Researcher: The target is U6 snRNA-associated Sm-like protein LSm5, a subunit of RNA-binding LSm rings.

Target sequence: MATSTSTNPNTLLPLELIDKCIGSKIWVIMKNDKEIVGTLTGFDDYVNMVLEDVVEYENTADGKRMTKLDTILLNGNHITMLVPGGEGPEI

Starting minibinder, 93 residues: PILFELPFELENDKKVKIILAVDKNGEEDDDDEEIDDDEPESLKRFLKLALKKAKRLLRLFLKGSGEISEERIKKKLKKYKKRFKRVYKKYNN

Modelled complex:
Amino acid sequence: MATSTSTNPNTLLPLELIDKCIGSKIWVIMKNDKEIVGTLTGFDDYVNMVLEDVVEYENTADGKRMTKLDTILLNGNHITMLVPGGEGPEI
Amino acid sequence: PILFELPFELENDKKVKIILAVDKNGEEDDDDEEIDDDEPESLKRFLKLALKKAKRLLRLFLKGSGEISEERIKKKLKKYKKRFKRVYKKYNN
Repeated sequence: MATSTSTNPNTLLPLELIDKCIGSKIWVIMKNDKEIVGTLTGFDDYVNMVLEDVVEYENTADGKRMTKLDTILLNGNHITMLVPGGEGPEI
Repeated sequence: PILFELPFELENDKKVKIILAVDKNGEEDDDDEEIDDDEPESLKRFLKLALKKAKRLLRLFLKGSGEISEERIKKKLKKYKKRFKRVYKKYNN
């Protein structure tokens, strides 16, 4: 059963869930349909996050484009969904 | 919200990207950061919010990495302020 309106859009996940992801790969889906897979190494109370060893997926008219980055610093306001242990989108 | 992809260069060729979303109609609490008084209030409010968000991200990185200092954070924020101002004016003209 899915709830489409039960939570505040700006605070989608509790901090305890995010804390459990420290040191693990997570799949982050952002508001502009960009997706990021990386190892979560830090976060704060505003759900700003530091991800390491990152692969960024950008949706283009020709399909998904992959970019490798060493580090991404993300503002939590741009995040739509977090997938703990996620491997990212199927290409 | 206005999306910023801010440049950030470390000494060892690491590729670092900062992704920051700032609501151009967002409200910001009291912030001690001084903004030039020659600018419109809407721009000053946007800059305070953008700089506060950028500072939080950089300090989080400092806490986990140690590869950036408080002094380097201050330098980066000055550079980002110019970019924030330029982009804000483009979107509001």

Where do they meet?

Modeller: Binder strand 2 pairs with the target backbone from Asp70 to Asn75, while binder helix 1 covers a neighbouring surface that includes Tyr46, Val50 and Leu73. All structures and outcomes here are computed, not measured.

Researcher: With that design as the baseline, does the Lys15 to Val candidate hold the target more tightly?

Modeller: Seemingly not; its predicted grip loosens. On strand 2, Lys15 rests against target Leu69 and makes backbone hydrogen bonds with Asp70 and Thr71. Valine could make those bonds too, but the candidate has no reliable pose, so the cause is unclear.

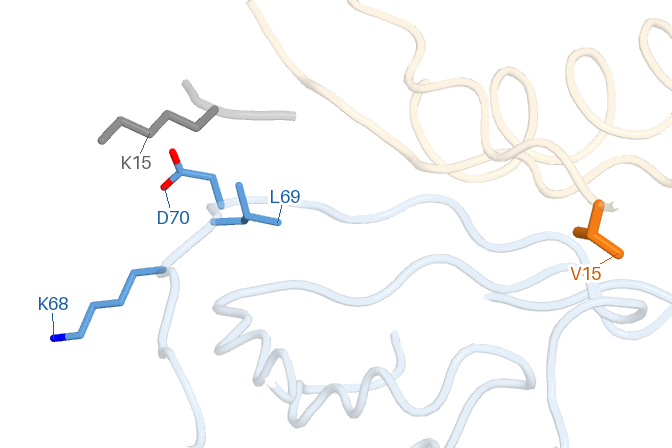
Lys15 to Val overlaid on the baseline pose, with the old side chain gray, the new orange, and target Lys68, Leu69 and Asp70 blue. The close-ups each come from a single predicted structure, whose polar contacts are dashed; the discussion ignores those that don't recur across predictions.

Researcher: Could Ile18 to Tyr boost affinity?

Modeller: No, it is predicted to reduce binding sharply. Ile18, on strand 2, lies against target Leu73. The candidate cannot be placed with confidence; perhaps the ring is too bulky there.

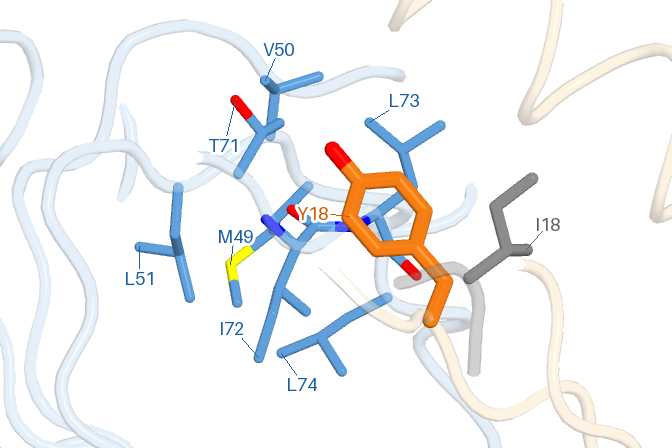
Ile18 to Tyr overlaid on the baseline pose, near target Val50, Thr71 and Leu73.

Researcher: Should I expect Lys17 to Ala to leave binding intact, or change it?

Modeller: Predicted binding stays about level, and the baseline stands. Lys17, on strand 2, forms a salt bridge with target Glu56 and backbone bonds with Thr71 and Leu73, though it sits near the like-charged Lys34. With alanine the binder docks differently, Ala17 grazing target Leu82, Val83 and Pro84, so the original pose may still need lysine.

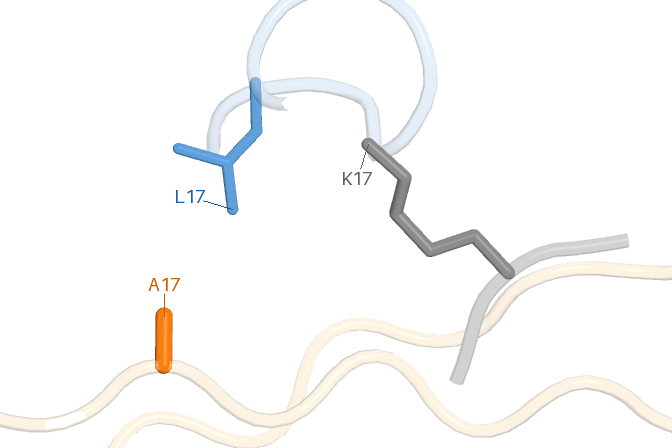
Lys17 to Ala, with the old binder overlaid on the new pose and target Leu17 drawn.

Researcher: Does Lys14 to His with Arg56 to Tyr give a tighter hold?

Modeller: Seemingly not; the modelled hold is far looser. The binder's loop residue Lys14 contacts target Asp70, and its helix residue Arg56 contacts target Tyr46. No dependable pose emerges, and either replacement could be responsible.

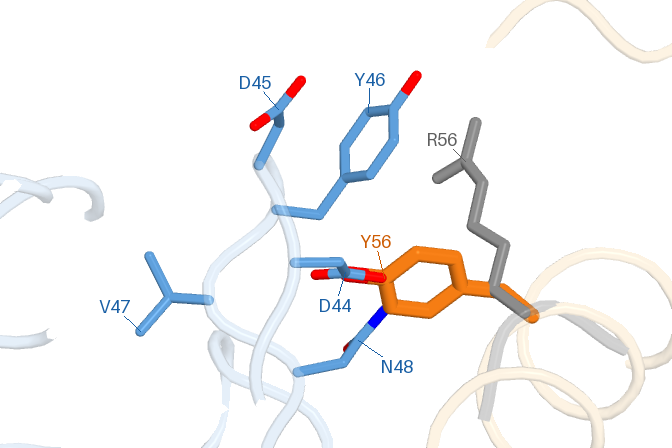
Arg56 to Tyr overlaid on the baseline pose, near target Asp44, Tyr46 and Asn48.

Researcher: Could Phe61 to Trp strengthen binding?

Modeller: Yes, predicted binding rises greatly, and this becomes the baseline. On helix 1, Phe61 touches target Thr71 and Leu73; Trp61 keeps Leu73 and reaches Val50. The larger ring probably covers this hydrophobic patch more fully.

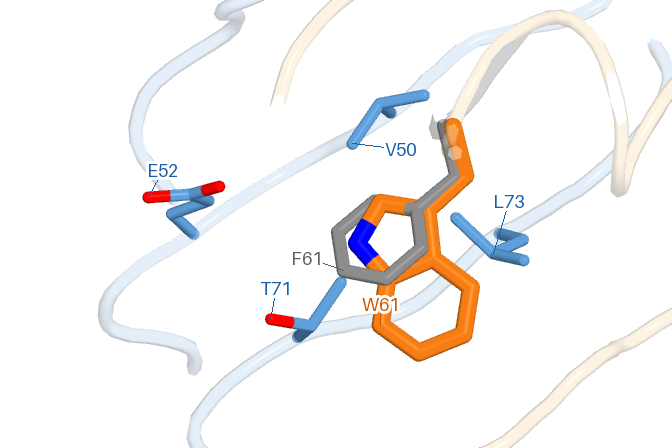
Phe61 to Trp, with target Val50, Glu52, Thr71 and Leu73.

Researcher: Would Leu20 to Tyr leave binding intact, or change it?

Modeller: Change it, much for the worse, in the prediction. Leu20, on strand 2, only brushes target Asn75, yet the tyrosine candidate has no trustworthy pose. So slight a contact does not explain the loss.

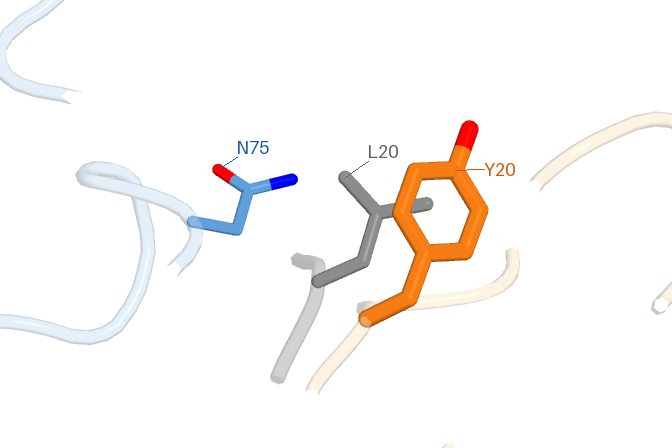
Leu20 to Tyr, beside target Asn75.

Researcher: With Trp61 in place, does Lys15 to Val tighten the grip?

Modeller: Seemingly not; the computed grip loosens greatly. Baseline Lys15 still meets target Leu69, Asp70 and Thr71, and valine again leaves the placement uncertain. Valine generally suits strands, but that appears insufficient here.

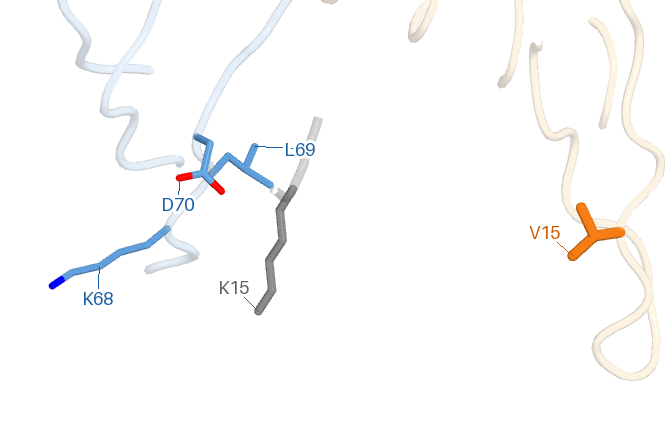
Lys15 to Val overlaid on the baseline pose, with target Lys68, Leu69 and Asp70.

Researcher: Could Leu3 to Asn with Gly64 to Val boost affinity?

Modeller: Yes, a boost is predicted, and both enter the baseline. On strand 1, Asn3 contacts target His78 as leucine does. On helix 1, Gly64 has no steady contact, whereas Val64 skims target Thr41 and Gly42. Binder Ile19 and Ala21 lose hydrogen bonds to target Asn75. Valine may add surface or steady the helix, but neither replacement is tested alone.

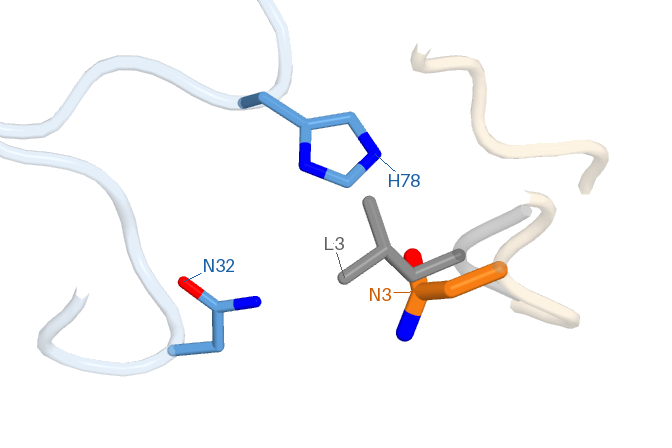
Leu3 to Asn, with target Asn32 and His78.

Researcher: Should I expect Asp13 to Arg with Lys14 to Arg to change binding?

Modeller: They are predicted to leave it intact, and neither is kept. Both loop positions stay by target Asp70. Arg14 adds a salt bridge to target Glu52, and binder Ile19 regains its backbone bond with target Asn75. Competition from water may limit what these additions are worth.

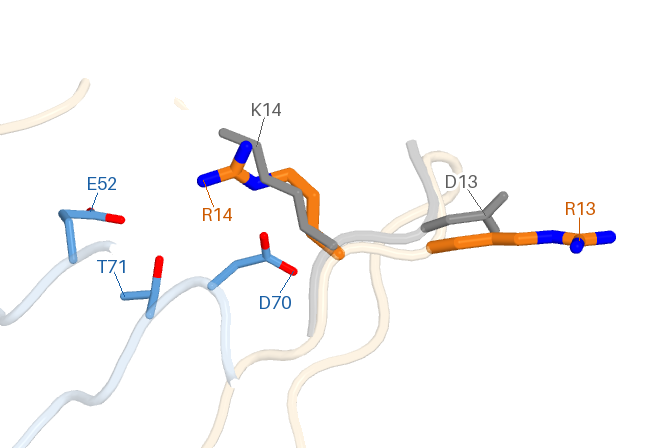
Lys14 to Arg and Asp13 to Arg, with target Glu52, Asp70 and Thr71.

Researcher: Does the Val16 to Lys candidate hold on more tightly?

Modeller: Seemingly not; its predicted hold is far weaker. Val16, on strand 2, sits against target Thr71. Lysine yields no reliable pose, possibly because a long, charged chain fits poorly where a compact, nonpolar one sits.

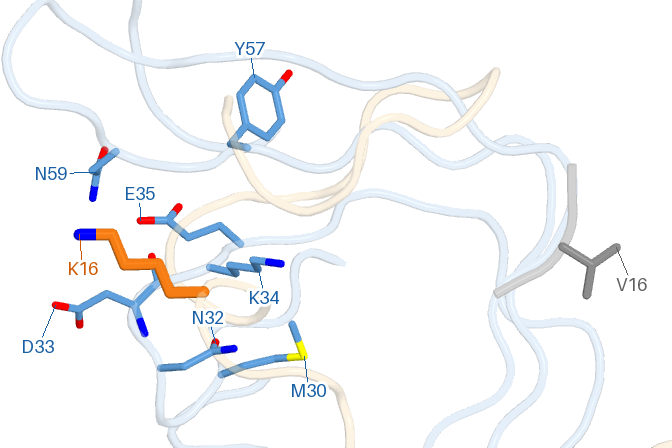
Val16 to Lys overlaid on the baseline pose, with target residues including Met30, Lys34 and Glu35.

Researcher: Could Glu5 to Gly with Ile19 to Thr improve binding?

Modeller: No, they are expected to reduce it. On strand 1, Gly5 loses glutamate's salt bridge to target Lys34. On strand 2, Thr19 gives up isoleucine's packing against target Met30 and His78 while adding hydrogen bonds to the Leu73 and Asn75 backbone. Either loss might outweigh those bonds and some new packing elsewhere.

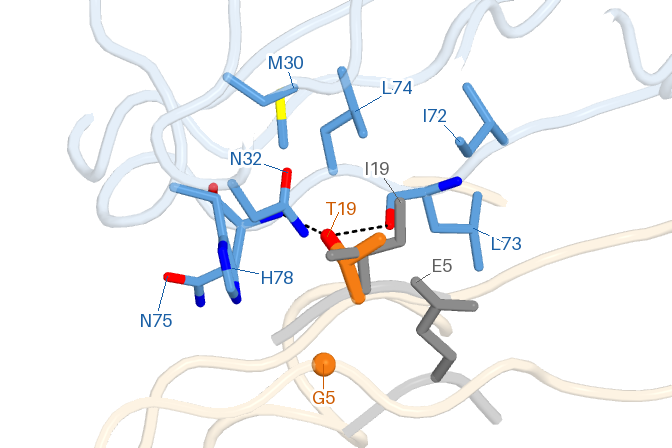
Ile19 to Thr and Glu5 to Gly, with target Met30, Leu73, Asn75 and His78.

Researcher: Would Ile18 to Arg with Lys53 to Met leave binding intact?

Modeller: They change it greatly for the worse, as modelled. Ile18 leans on target Leu73, while Lys53 on helix 1 hardly reaches target Asn77. The candidate's placement is uncertain. Like tyrosine, arginine may be too large at position 18, though methionine could contribute.

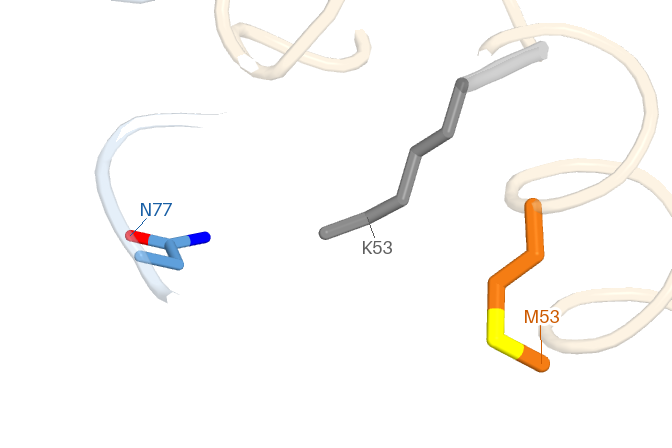
Lys53 to Met overlaid on the baseline pose, beside target Asn77.

Researcher: Does Lys17 to Leu give a firmer grip?

Modeller: Seemingly not; the predicted grip is much looser, with no settled pose. Leucine removes the like charge near target Lys34 but also the salt bridge to Glu56. That bridge may help anchor this arrangement, which would fit alanine docking differently.

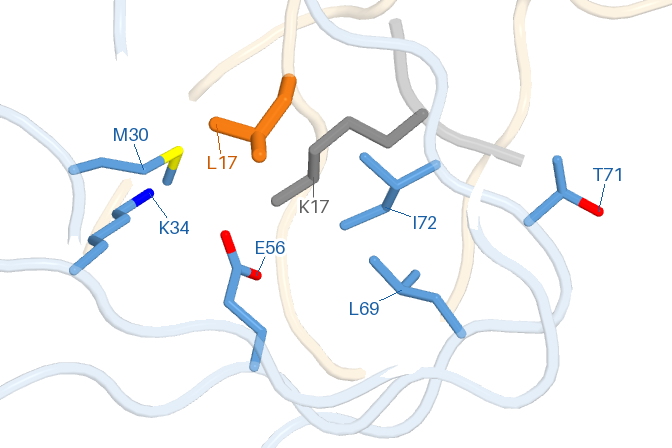
Lys17 to Leu overlaid on the baseline pose, near target Lys34, Glu56 and Leu69.

Researcher: Could Leu60 to Ala boost affinity?

Modeller: Yes, computed binding improves, and Ala60 joins the baseline. On helix 1, Leu60 touches target Phe43, Asp44, Asn48, Met49 and Val50; alanine keeps only Asp44, while binder Lys17 gains contact with target Ile72. The smaller side chain may let the binder seat more comfortably.

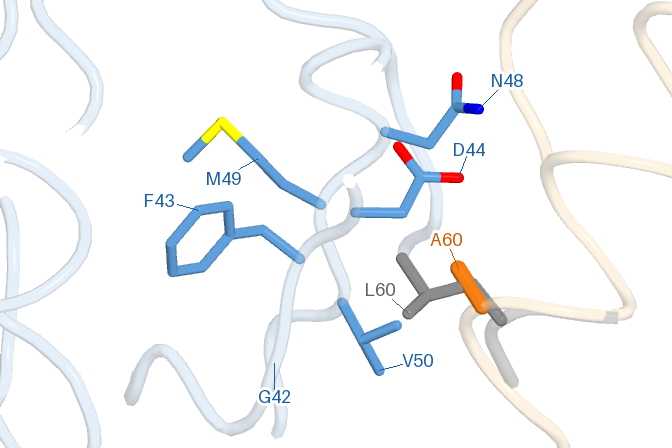
Leu60 to Ala, with target Phe43, Asp44, Asn48 and Val50.

Researcher: Should I expect Lys17 to Trp with Arg56 to Ile to preserve binding, or change it?

Modeller: Change it, with a large predicted loss and no dependable pose. Tryptophan cannot form Lys17's salt bridge to target Glu56, nor isoleucine the hydrogen bond Arg56 now makes with target Tyr46. Their effects cannot be separated.

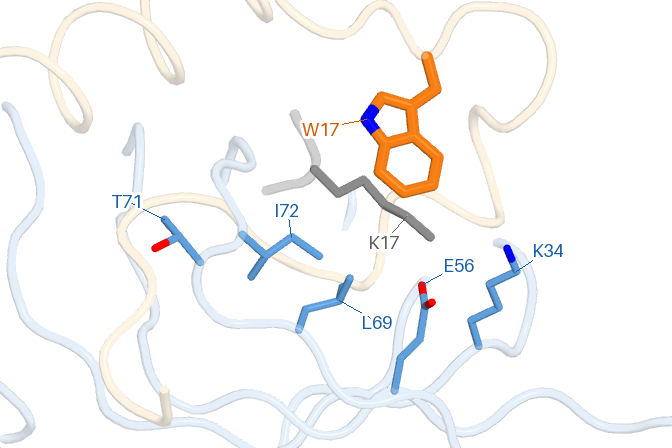
Lys17 to Trp overlaid on the baseline pose, near target Lys34, Glu56 and Ile72.

Researcher: Does the Val64 to Leu candidate hold on more tightly?

Modeller: Seemingly not; its modelled grip loosens. Val64 now rests on target Val50. Leucine keeps that contact and adds Gly42, but binder Lys17 loses target Ile72. Extra bulk on the helix may nudge the binder out of position.

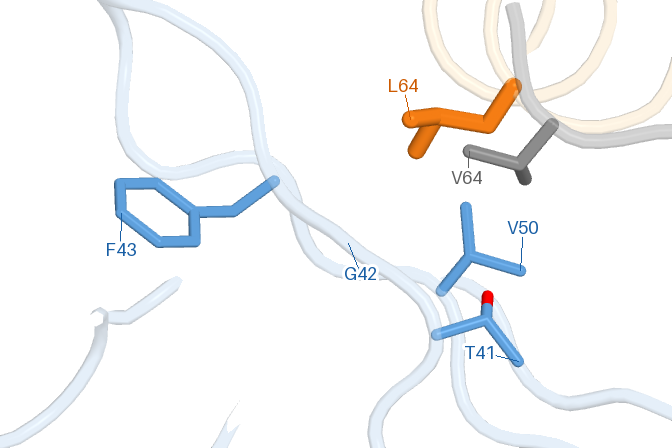
Val64 to Leu, with target Thr41, Gly42, Phe43 and Val50.

Researcher: Which design is best overall?

Modeller: The baseline carrying Asn3, Ala60, Trp61 and Val64, which has a confidently modelled interface and far better predicted binding than the start.

Its sequence: PINFELPFELENDKKVKIILAVDKNGEEDDDDEEIDDDEPESLKRFLKLALKKAKRLLRAWLKVSGEISEERIKKKLKKYKKRFKRVYKKYNN

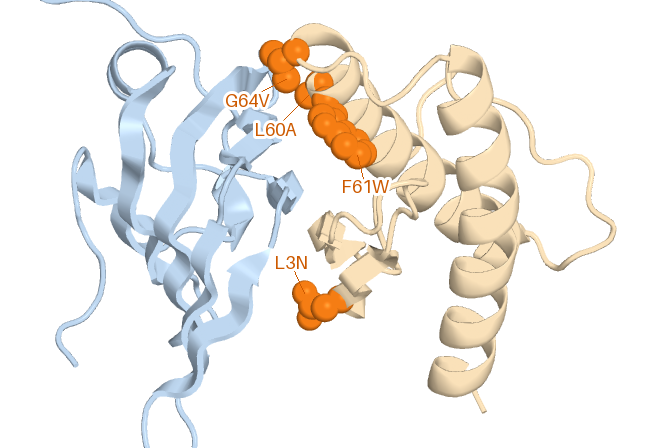
The final complex, with the target pale blue, the binder pale orange and side chains that differ from the start as orange spheres.

Researcher: What does this target want from a binder?

Modeller: The predictions favor a strand paired with target Asp70 to Leu73, with aliphatic binder residues Val16, Ile18 and Ile19 against target Thr71, Leu73 and Met30 respectively. They favor keeping binder Lys15 and Leu20, and probably the complementary charges of binder Lys17 and Glu5, which face target Glu56 and Lys34.

On the helix, they favor a large aromatic at position 61 over target Val50 and Leu73, a small residue at 60, and valine over leucine at 64. Binder Arg56 and Leu57 also contact the target, though neither is tested alone. They disfavor bulky or charged replacements at binder positions 16 and 18, and large hydrophobic ones at 17.